Substitutions in a nanobody modelled against an IS110-like transposase domain

The starting design was a 125-residue nanobody (VHH), modelled on a site of strands, loops and a helix in an IS110-like transposase N-terminal domain-containing protein from Actinomycetes. Nothing was measured experimentally: all structures and outcomes were computed.

Target sequence: MFYVGIDVHRKRSQVAVIDQDGQVLANRNVPNGVEPILKVIGGLPPGTPAASGAAYGTSWLVELLEDYGFAPHLVHPSRCKVIASARLKNDKAGAAILGQLLRADLLPEA

Starting nanobody: QVQLQESGGGLVQAGGSLRLSCAASGGTDSIDMMGWFRQAPGKEREFVAASLWIADKTYYADSVRGRFTISRDNAKNTVYLEMNSLKPEDTAVYYCAAREGFSPDYSDPEEYDFWGQGTQVTVSS

Modelled complex:
């Protein structure tokens, strides 16, 4: 079982892949877009859950995730101090915390 | 574009050891998984070992488990295959392979995007 965390920024996204034991298998910064995101997560099984912020302008990501068989889970980062703090630390922490909260079934979904 | 160059192959007697190296260059920031495959004459290419780039996870074919060790040096963008207790059936061309992104299907050669040219390993009795 794998879990994806995607922290979307203006032009780029940080994408983390986490296994069921919480180990980070990949954590990369990529341009926004279908192909760059799929280069990181495209090898994962159908139904893989993916967490992302429900921030402005993320409908393209939800469509991408659904079109390619992922299960999107959205969160408002401003309503979760742990997510907000990790995002302020650095991009890798922001993407990783989304995946880790999803794995632990602790994601405060919108 | 990612380029892979194997080295370290050669002729060795049964029971001997060899260490293969695979140096990666050109856009290696995108690599999350590397592996070794081998192909003997008249046989299909088969999985030997794989390693994740950032996680401390390694995988082995049953036929080499306990005899071969995959390791990596991220500073040199290099992966190694230490082959001990070599047998004549280990004779093959050994290929290094790399993948952008992670895949749980690490033993499937179709999951790998980049391939080296191969290095010959010959184990004599």
């Amino acid at each position: 079982m794998f879990y994806v965390g995607i922290d979307v920024h203006r032009k780029r996204s940080q994408v983390a892949v986490i296994d069921q034991d919480g180990q980070v298998l990949a954590n990369r910064n990529v341009p926004n877009g279908v192909e760059p995101i799929l280069k990181v997560i495209g090898g994962l099984p159908p139904g893989t859950p993916a967490a992302s912020g429900a921030a402005y302008g993320t409908s393209w990501l939800v469509e991408l995730l659904e079109d390619y068989g992922f299960a999107p889970h959205l969160v408002h980062p401003s309503r979760c101090k742990v997510i907000a703090s990790a995002r302020l630390k650095n991009d890798k922490a922001g993407a990783a915390i989304l995946g880790q909260l999803l794995r632990a079934d602790l994601l405060p979904e919108a | 574009q990612v380029q892979l160059q194997e080295s370290g192959g050669g002729l060795v007697q049964a029971g001997g050891s060899l260490r293969l190296s695979c140096a990666a260059s050109g856009g290696t920031d995108s690599i999350d998984m590397m592996g070794w495959f081998r192909q003997a004459p008249g046989k299909e290419r088969e999985f030997v070992a794989a390693s994740l780039w950032i996680a401390d996870k390694t995988y082995y074919a049953d036929s080499v488990r306990g005899r071969f060790t995959i390791s990596r040096d991220n500073a040199k963008n290099t992966v190694y295959l230490e082959m001990n207790s070599l047998k004549p059936e280990d004779t093959a061309v050994y290929y290094c392979a790399a993948r952008e992104g992670f895949s749980p299907d690490y033993s499937d050669p179709e999951e790998y995007d980049f391939w080296g040219q191969g290095t010959q390993v010959t184990v004599s009795s």

Residues are numbered sequentially along each chain, without an antibody numbering scheme. In CDR1, S30 hydrogen-bonded to target R28 through the backbone, and D32 formed a salt bridge with the same arginine. In CDR2, L52, I54, A55 and K57 covered target residues Q23 to A26, with K57 also pairing with target D19. In CDR3, E100 formed a salt bridge with target K39, F102 packed against target F2, L25 and L44, and P104 rested on target F2 and P45. All substitutions were in the nanobody, each mutant being made from and compared with the running best.

(1) F102Y and S103F were made together in CDR3. F102 had sat against target F2, L25 and L44, while S103 had grazed target G43. The mutant ranked far worse than the starting design and could not be placed reliably on the target. A hydroxyl may be costly in that nonpolar patch, or a new ring may crowd G43, but the two effects were not separated.

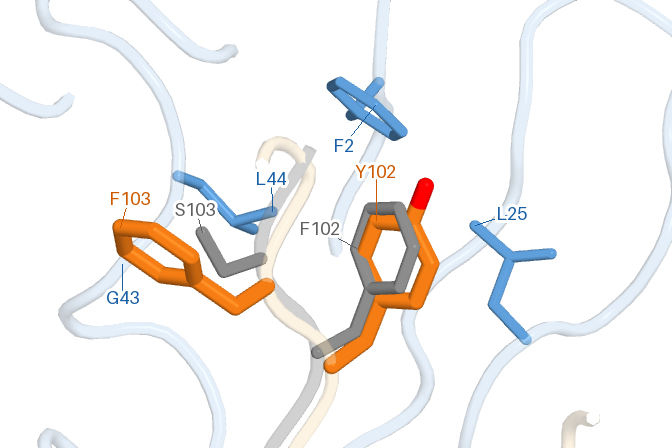
F102Y and S103F with target F2, L25, G43 and L44, with old side chains in gray, new ones in orange and target residues in blue. Here and below, any dashes link polar atoms that lie close in one sampled model; the description keeps to bonds found in a majority of the models.

(2) R99I replaced a CDR3 arginine that had only brushed target G42 and G43. Predicted binding was much weaker, and no dependable pose emerged. Such faint contacts do not explain the loss; the arginine may instead help to hold CDR3 in shape.

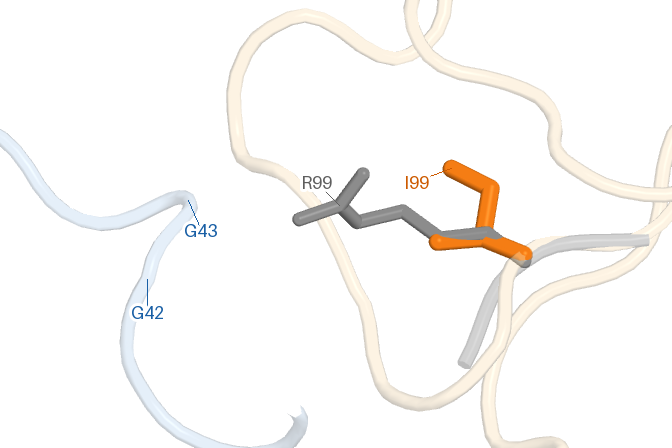
R99I, laid onto the earlier design's pose, with target G42 and G43.

(3) S103T was combined with D108V in CDR3. S103 had lightly touched target G43, and D108 had no stable contact with the target. This mutant ranked higher and became the running best. T103 packed on G43 and hydrogen-bonded to its backbone, whereas V108 stayed off the interface. Threonine keeps the hydroxyl and adds a methyl group, which plausibly suits the exposed backbone of a glycine, although V108 may have contributed indirectly.

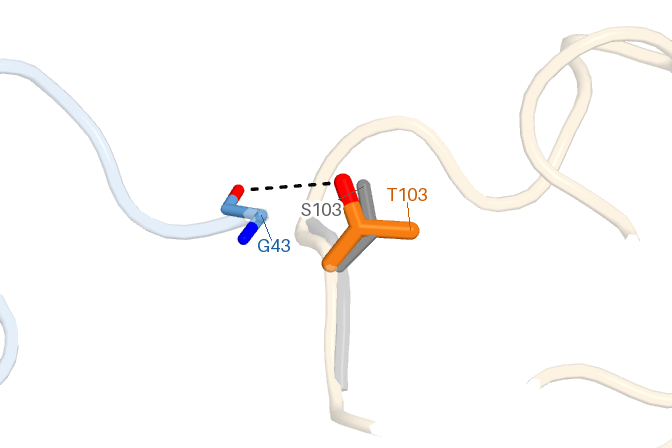
S103T with target G43.

(4) I54N in CDR2 was paired with T103S, a return to the original serine. I54 had lain along target V24, L25 and A26, and T103 had both packed and hydrogen-bonded at target G43. The predicted effect was negative. N54 merely skimmed target R28, S103 kept only a faint contact with G43, and nanobody A55 no longer packed on target Q23. Both substitutions removed nonpolar surface, and either could account for the decline.

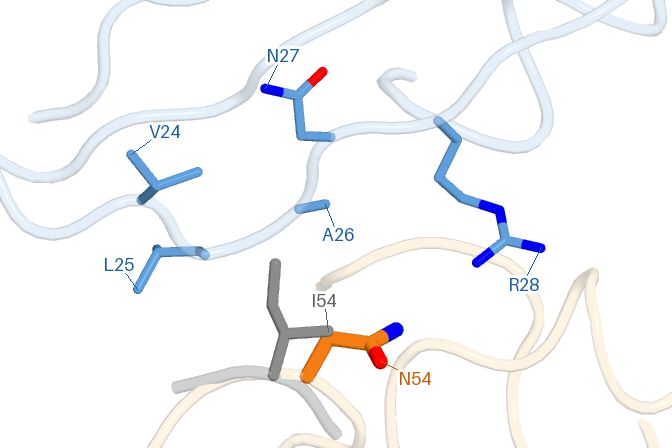
I54N with target V24, L25, A26, N27 and R28.

(5) G101K placed a lysine in CDR3, where the glycine had made a backbone-to-backbone hydrogen bond with target K39. The substitution was predicted to destabilize the complex severely, and the pose became uncertain. The loop probably passes too close to the target helix for a long side chain, and a positive charge beside K39 could add repulsion.

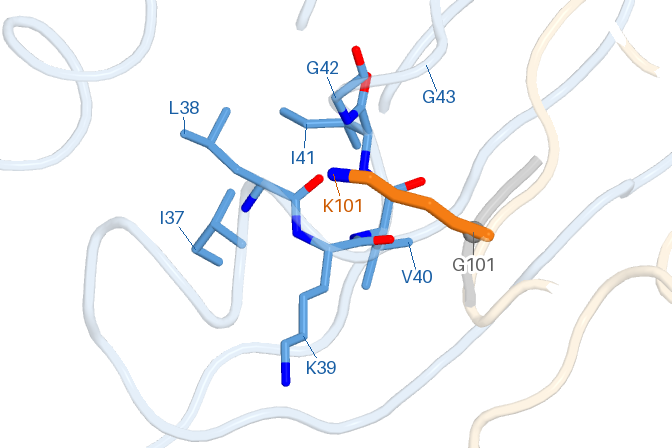
G101K, laid onto the earlier design's pose, with target residues I37 to G43.

(6) I54T and A55G shortened neighbouring CDR2 side chains. I54 had covered target V24, L25 and A26, and A55 had rested on target Q23. The mutant ranked lower. T54 retained just a light touch on V24 and L25, G55 made no lasting contact, and nanobody K57 stopped packing on L25. Reduced coverage of the target, or a loop loosened by glycine, may have been responsible.

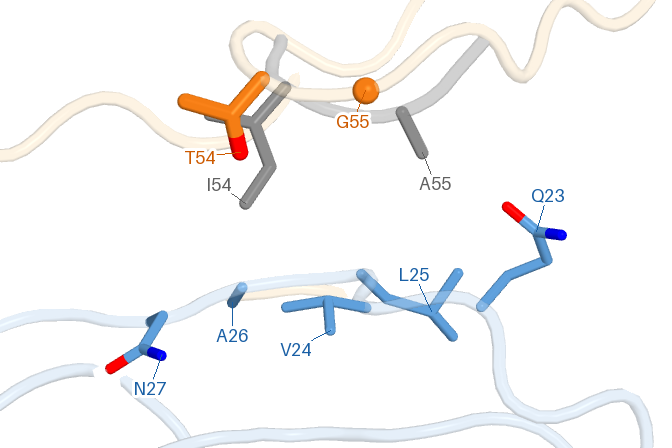
I54T and A55G with target Q23, V24, L25, A26 and N27.

(7) D56Y changed a CDR2 aspartate that had made marginal contact with target Q23. The result ranked far below the running best. Y56 was no more engaged with Q23 than the aspartate had been, while neighbouring K57 lost its packing on target Q23 and L25. Aspartate often supports tight turns, so the ring may have disturbed the loop that positions K57.

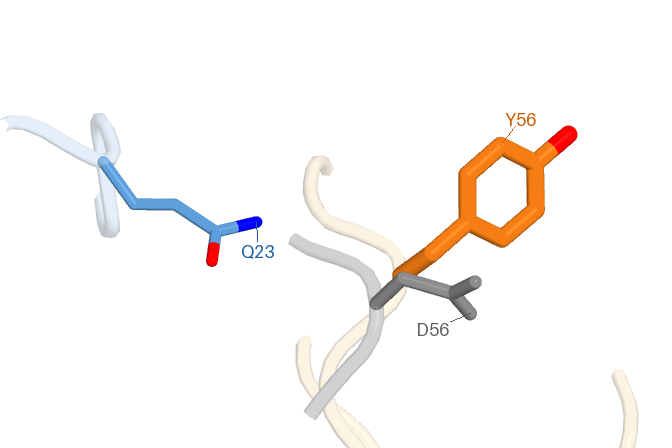
D56Y with target Q23.

(8) S30E in CDR1 accompanied E100D in CDR3. S30 had made a backbone hydrogen bond to target R28, and E100 a salt bridge with target K39. Predicted binding was far weaker, with no trustworthy placement of the nanobody. The shorter aspartate might reach K39 poorly, or another acid might unsettle the already acidic CDR1, but the cause remained unresolved.

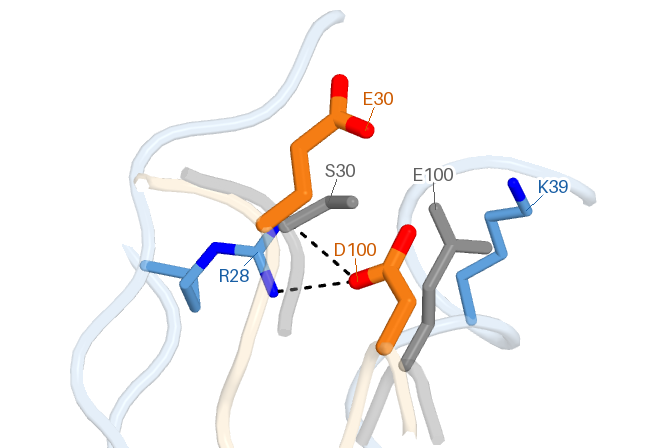
E100D and S30E with target R28 and K39.

(9) P104V and D105R altered adjacent CDR3 positions. P104 had packed on target F2 and P45, and D105 had no persistent target contact. The predicted effect was positive, and both were carried into the running best. V104 preserved the packing and added a backbone-to-backbone hydrogen bond with target G43, while R105 brushed G42 and G43. The hydrogen bonds from G101 to target K39 and from T103 to G43 were lost. Unlike proline, valine has a backbone NH to donate, which may have let the loop settle more favorably, though the charge reversal was not tested alone.

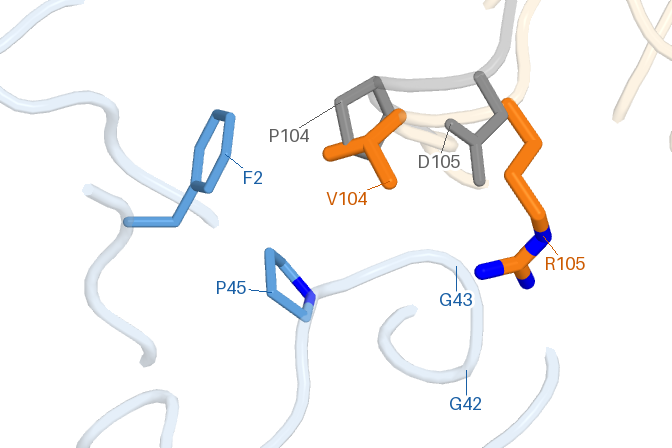
P104V and D105R with target F2, G42, G43 and P45.

(10) L52I and I54T were introduced in CDR2, where L52 had contacted target L25 and I54 had spanned target V24 to A26. The ranking was essentially unchanged, and the running best was retained. I52 still packed on L25, T54 traded its packing for a hydrogen bond to the V24 backbone, and nanobody K57 came away from L25. The new bond or I52 may have offset the lost surface. Since I54T was also in mutant 6, its effect may depend on its neighbours.

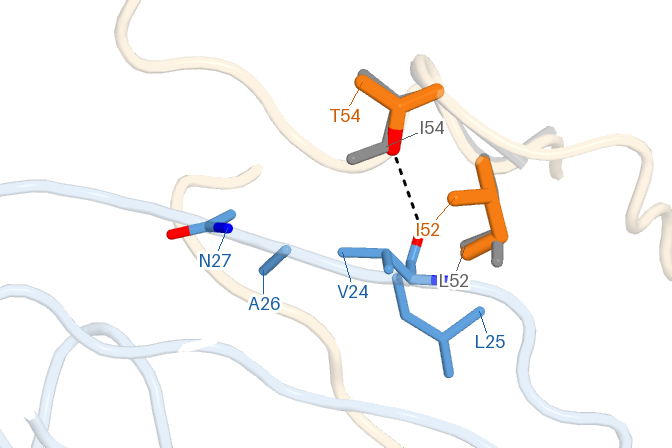
I54T and L52I with target V24, L25, A26 and N27.

(11) D29G in CDR1 was tested with G101K. In the running best, D29 made a backbone hydrogen bond to target R28, and G101 lay lightly against target K39 and V40. This mutant ranked much lower and lacked a reliable pose. The lysine alone had been similarly damaging in mutant 5, so crowding at the helix was a sufficient likely explanation, leaving the effect of D29G unknown.

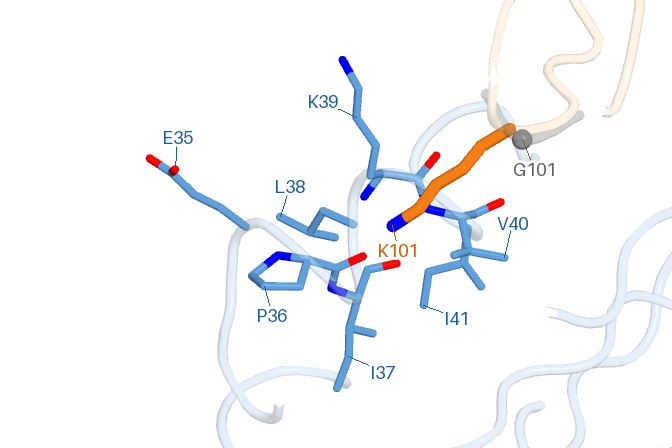
G101K, laid onto the earlier design's pose, with target residues E35 to I41.

(12) L52V shortened the CDR2 leucine that had packed on target L25. Predicted binding was stronger, and the mutant became the running best. V52 still packed on L25, although nanobody K57 no longer did. The contacts offered no clear explanation; a compact, branched side chain may simply fit better between CDR2 and the target strand.

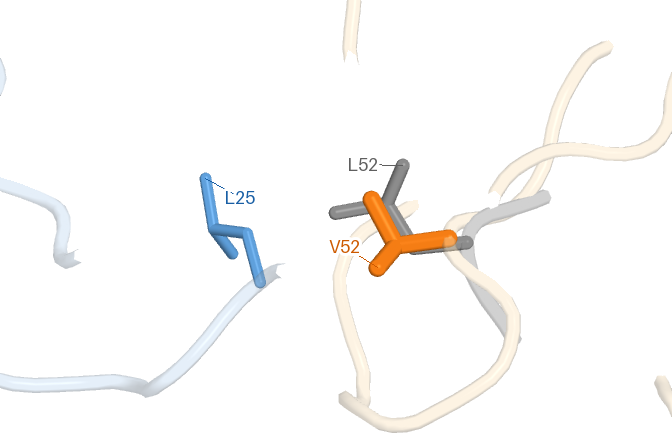
L52V with target L25.

(13) D29S in CDR1 was combined with F102W in CDR3. D29 by then only grazed target R28, whereas F102 remained seated on target F2, L25 and L44. The pair was predicted to be strongly destabilizing, and no convincing pose was obtained. Together with mutant 1, this suggested that the patch has little room for anything larger than phenylalanine, although each mutant carried a second substitution.

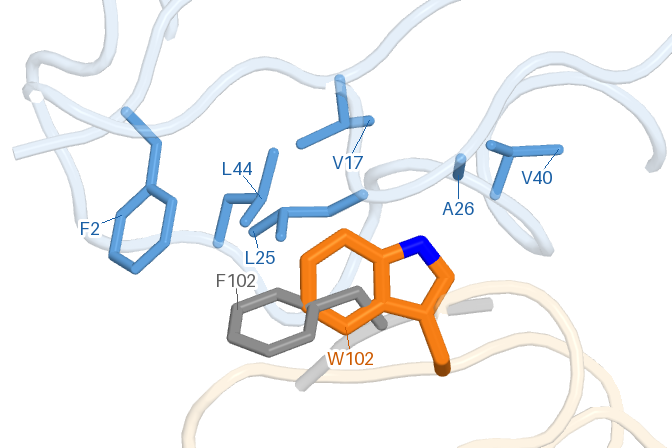
F102W with target F2, V17, L25, A26, V40 and L44.

(14) S30W and E100Y brought aromatic rings into CDR1 and CDR3. S30 had been hydrogen-bonded through the backbone to target R28, and E100 paired with target K39. The predicted effect was about neutral, so neither was kept. W30 touched R28 only faintly, but Y100 packed on target R28, K39 and V40, and nanobody A55 regained its packing on target Q23. A ring lying against the long arginine and lysine side chains may have compensated for the missing salt bridge.

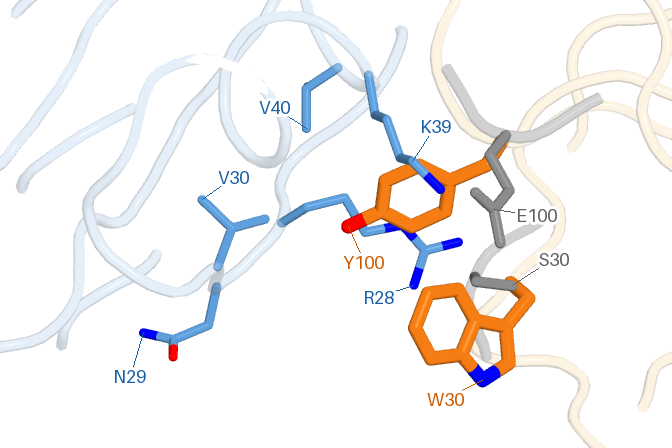
E100Y and S30W with target R28, N29, V30, K39 and V40.

(15) S30K and D32G both lay in CDR1. S30 had its backbone hydrogen bond to target R28, and D32 had formed a salt bridge with R28 while packing on target A26. The mutant ranked worse. K30 kept the hydrogen bond and packed on R28, but G32 lost touch with the target. Nanobody E100 moved its salt bridge from target K39 to R28, now only packing on K39, and A55 packed on target Q23. Removing an acid and adding a base beside an arginine was probably unfavorable despite this rearrangement.

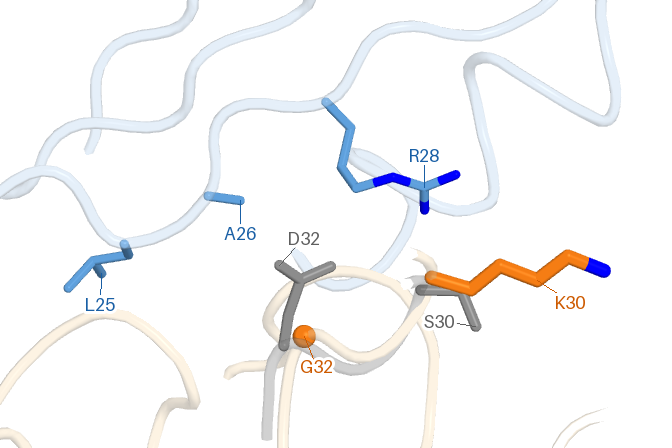
D32G and S30K with target L25, A26 and R28.

(16) I31S in CDR1 was paired with A55H in CDR2. I31 had no consistent target contact, and A55 had skimmed target Q23, V24 and L25. The predicted effect was strongly negative. S31 brushed target R28, H55 packed on Q23 and nanobody K57 returned to L25, but E100 lost its salt bridge with target K39. These changes hardly explained so large a drop; the bulkier histidine or the loss of internal support from I31 may have shifted the loops.

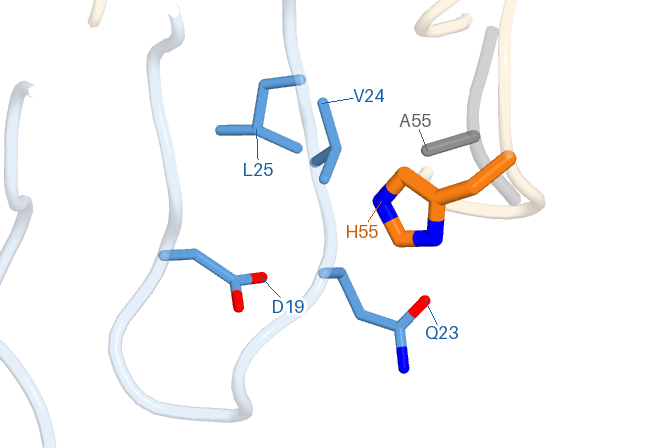
A55H with target D19, Q23, V24 and L25.

(17) I31Q in CDR1 was made with R105E in CDR3. I31 had stayed off the target, and R105 had lightly touched target G42 and G43. The mutant ranked about level with the running best and was not adopted. Q31 grazed target R28, and E105 made no stable contact. The backbone hydrogen bond to R28 passed from nanobody S30 to T28, and E100 packed on target V40 while losing its salt bridge with K39. Neither that bridge, I31 nor a positive charge at 105 therefore appeared essential.

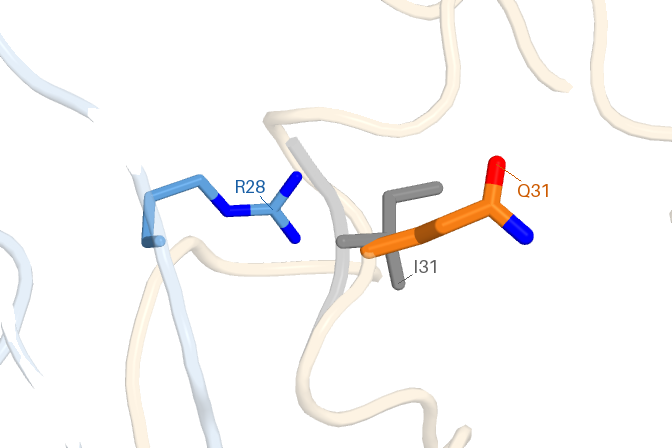
I31Q with target R28.

The best design overall was mutant 12, carrying L52V, S103T, P104V, D105R and D108V. It ranked far higher than the starting design, and its interface was predicted with confidence.

Final nanobody: QVQLQESGGGLVQAGGSLRLSCAASGGTDSIDMMGWFRQAPGKEREFVAASVWIADKTYYADSVRGRFTISRDNAKNTVYLEMNSLKPEDTAVYYCAAREGFTVRYSVPEEYDFWGQGTQVTVSS

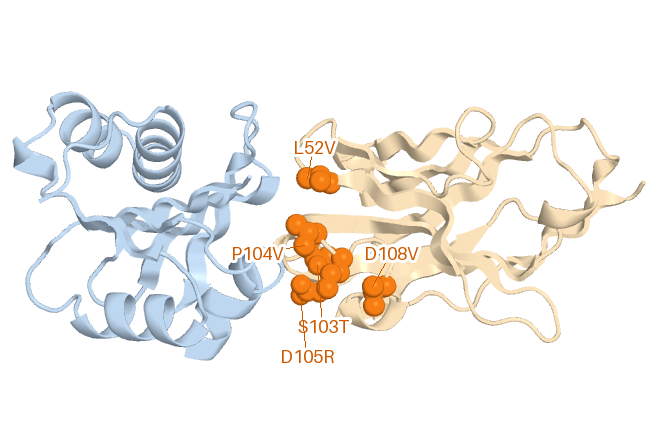
The final complex, with the target in pale blue, the nanobody in pale orange and side chains that differ from the start as orange spheres.

For this target, the predictions favored a closely fitted nonpolar centre with charged partners at its edges. In CDR3, that meant phenylalanine at 102 against target F2, L25 and L44, threonine at 103 on target G43, and valine at 104 covering F2 and P45 with its backbone bonded to G43. In CDR2, they favored valine at 52 on target L25 and isoleucine at 54 along V24 to A26, with threonine at 54 tolerated alongside I52. At the edges, nanobody D32 paired with target R28, K57 with target D19 and D21, and E100 with target K39, although tyrosine at 100 was tolerated alongside W30.

The predictions most clearly disfavored lysine at 101, isoleucine at 99 and tyrosine at 56, each tested alone, and so supported keeping G101, R99 and D56 despite their slight contacts in the later or earlier models. Less certainly, because the evidence came from paired substitutions, they argued against larger rings at 102, bulk at 103, glycine or histidine at 55, and removal of the acid at 32.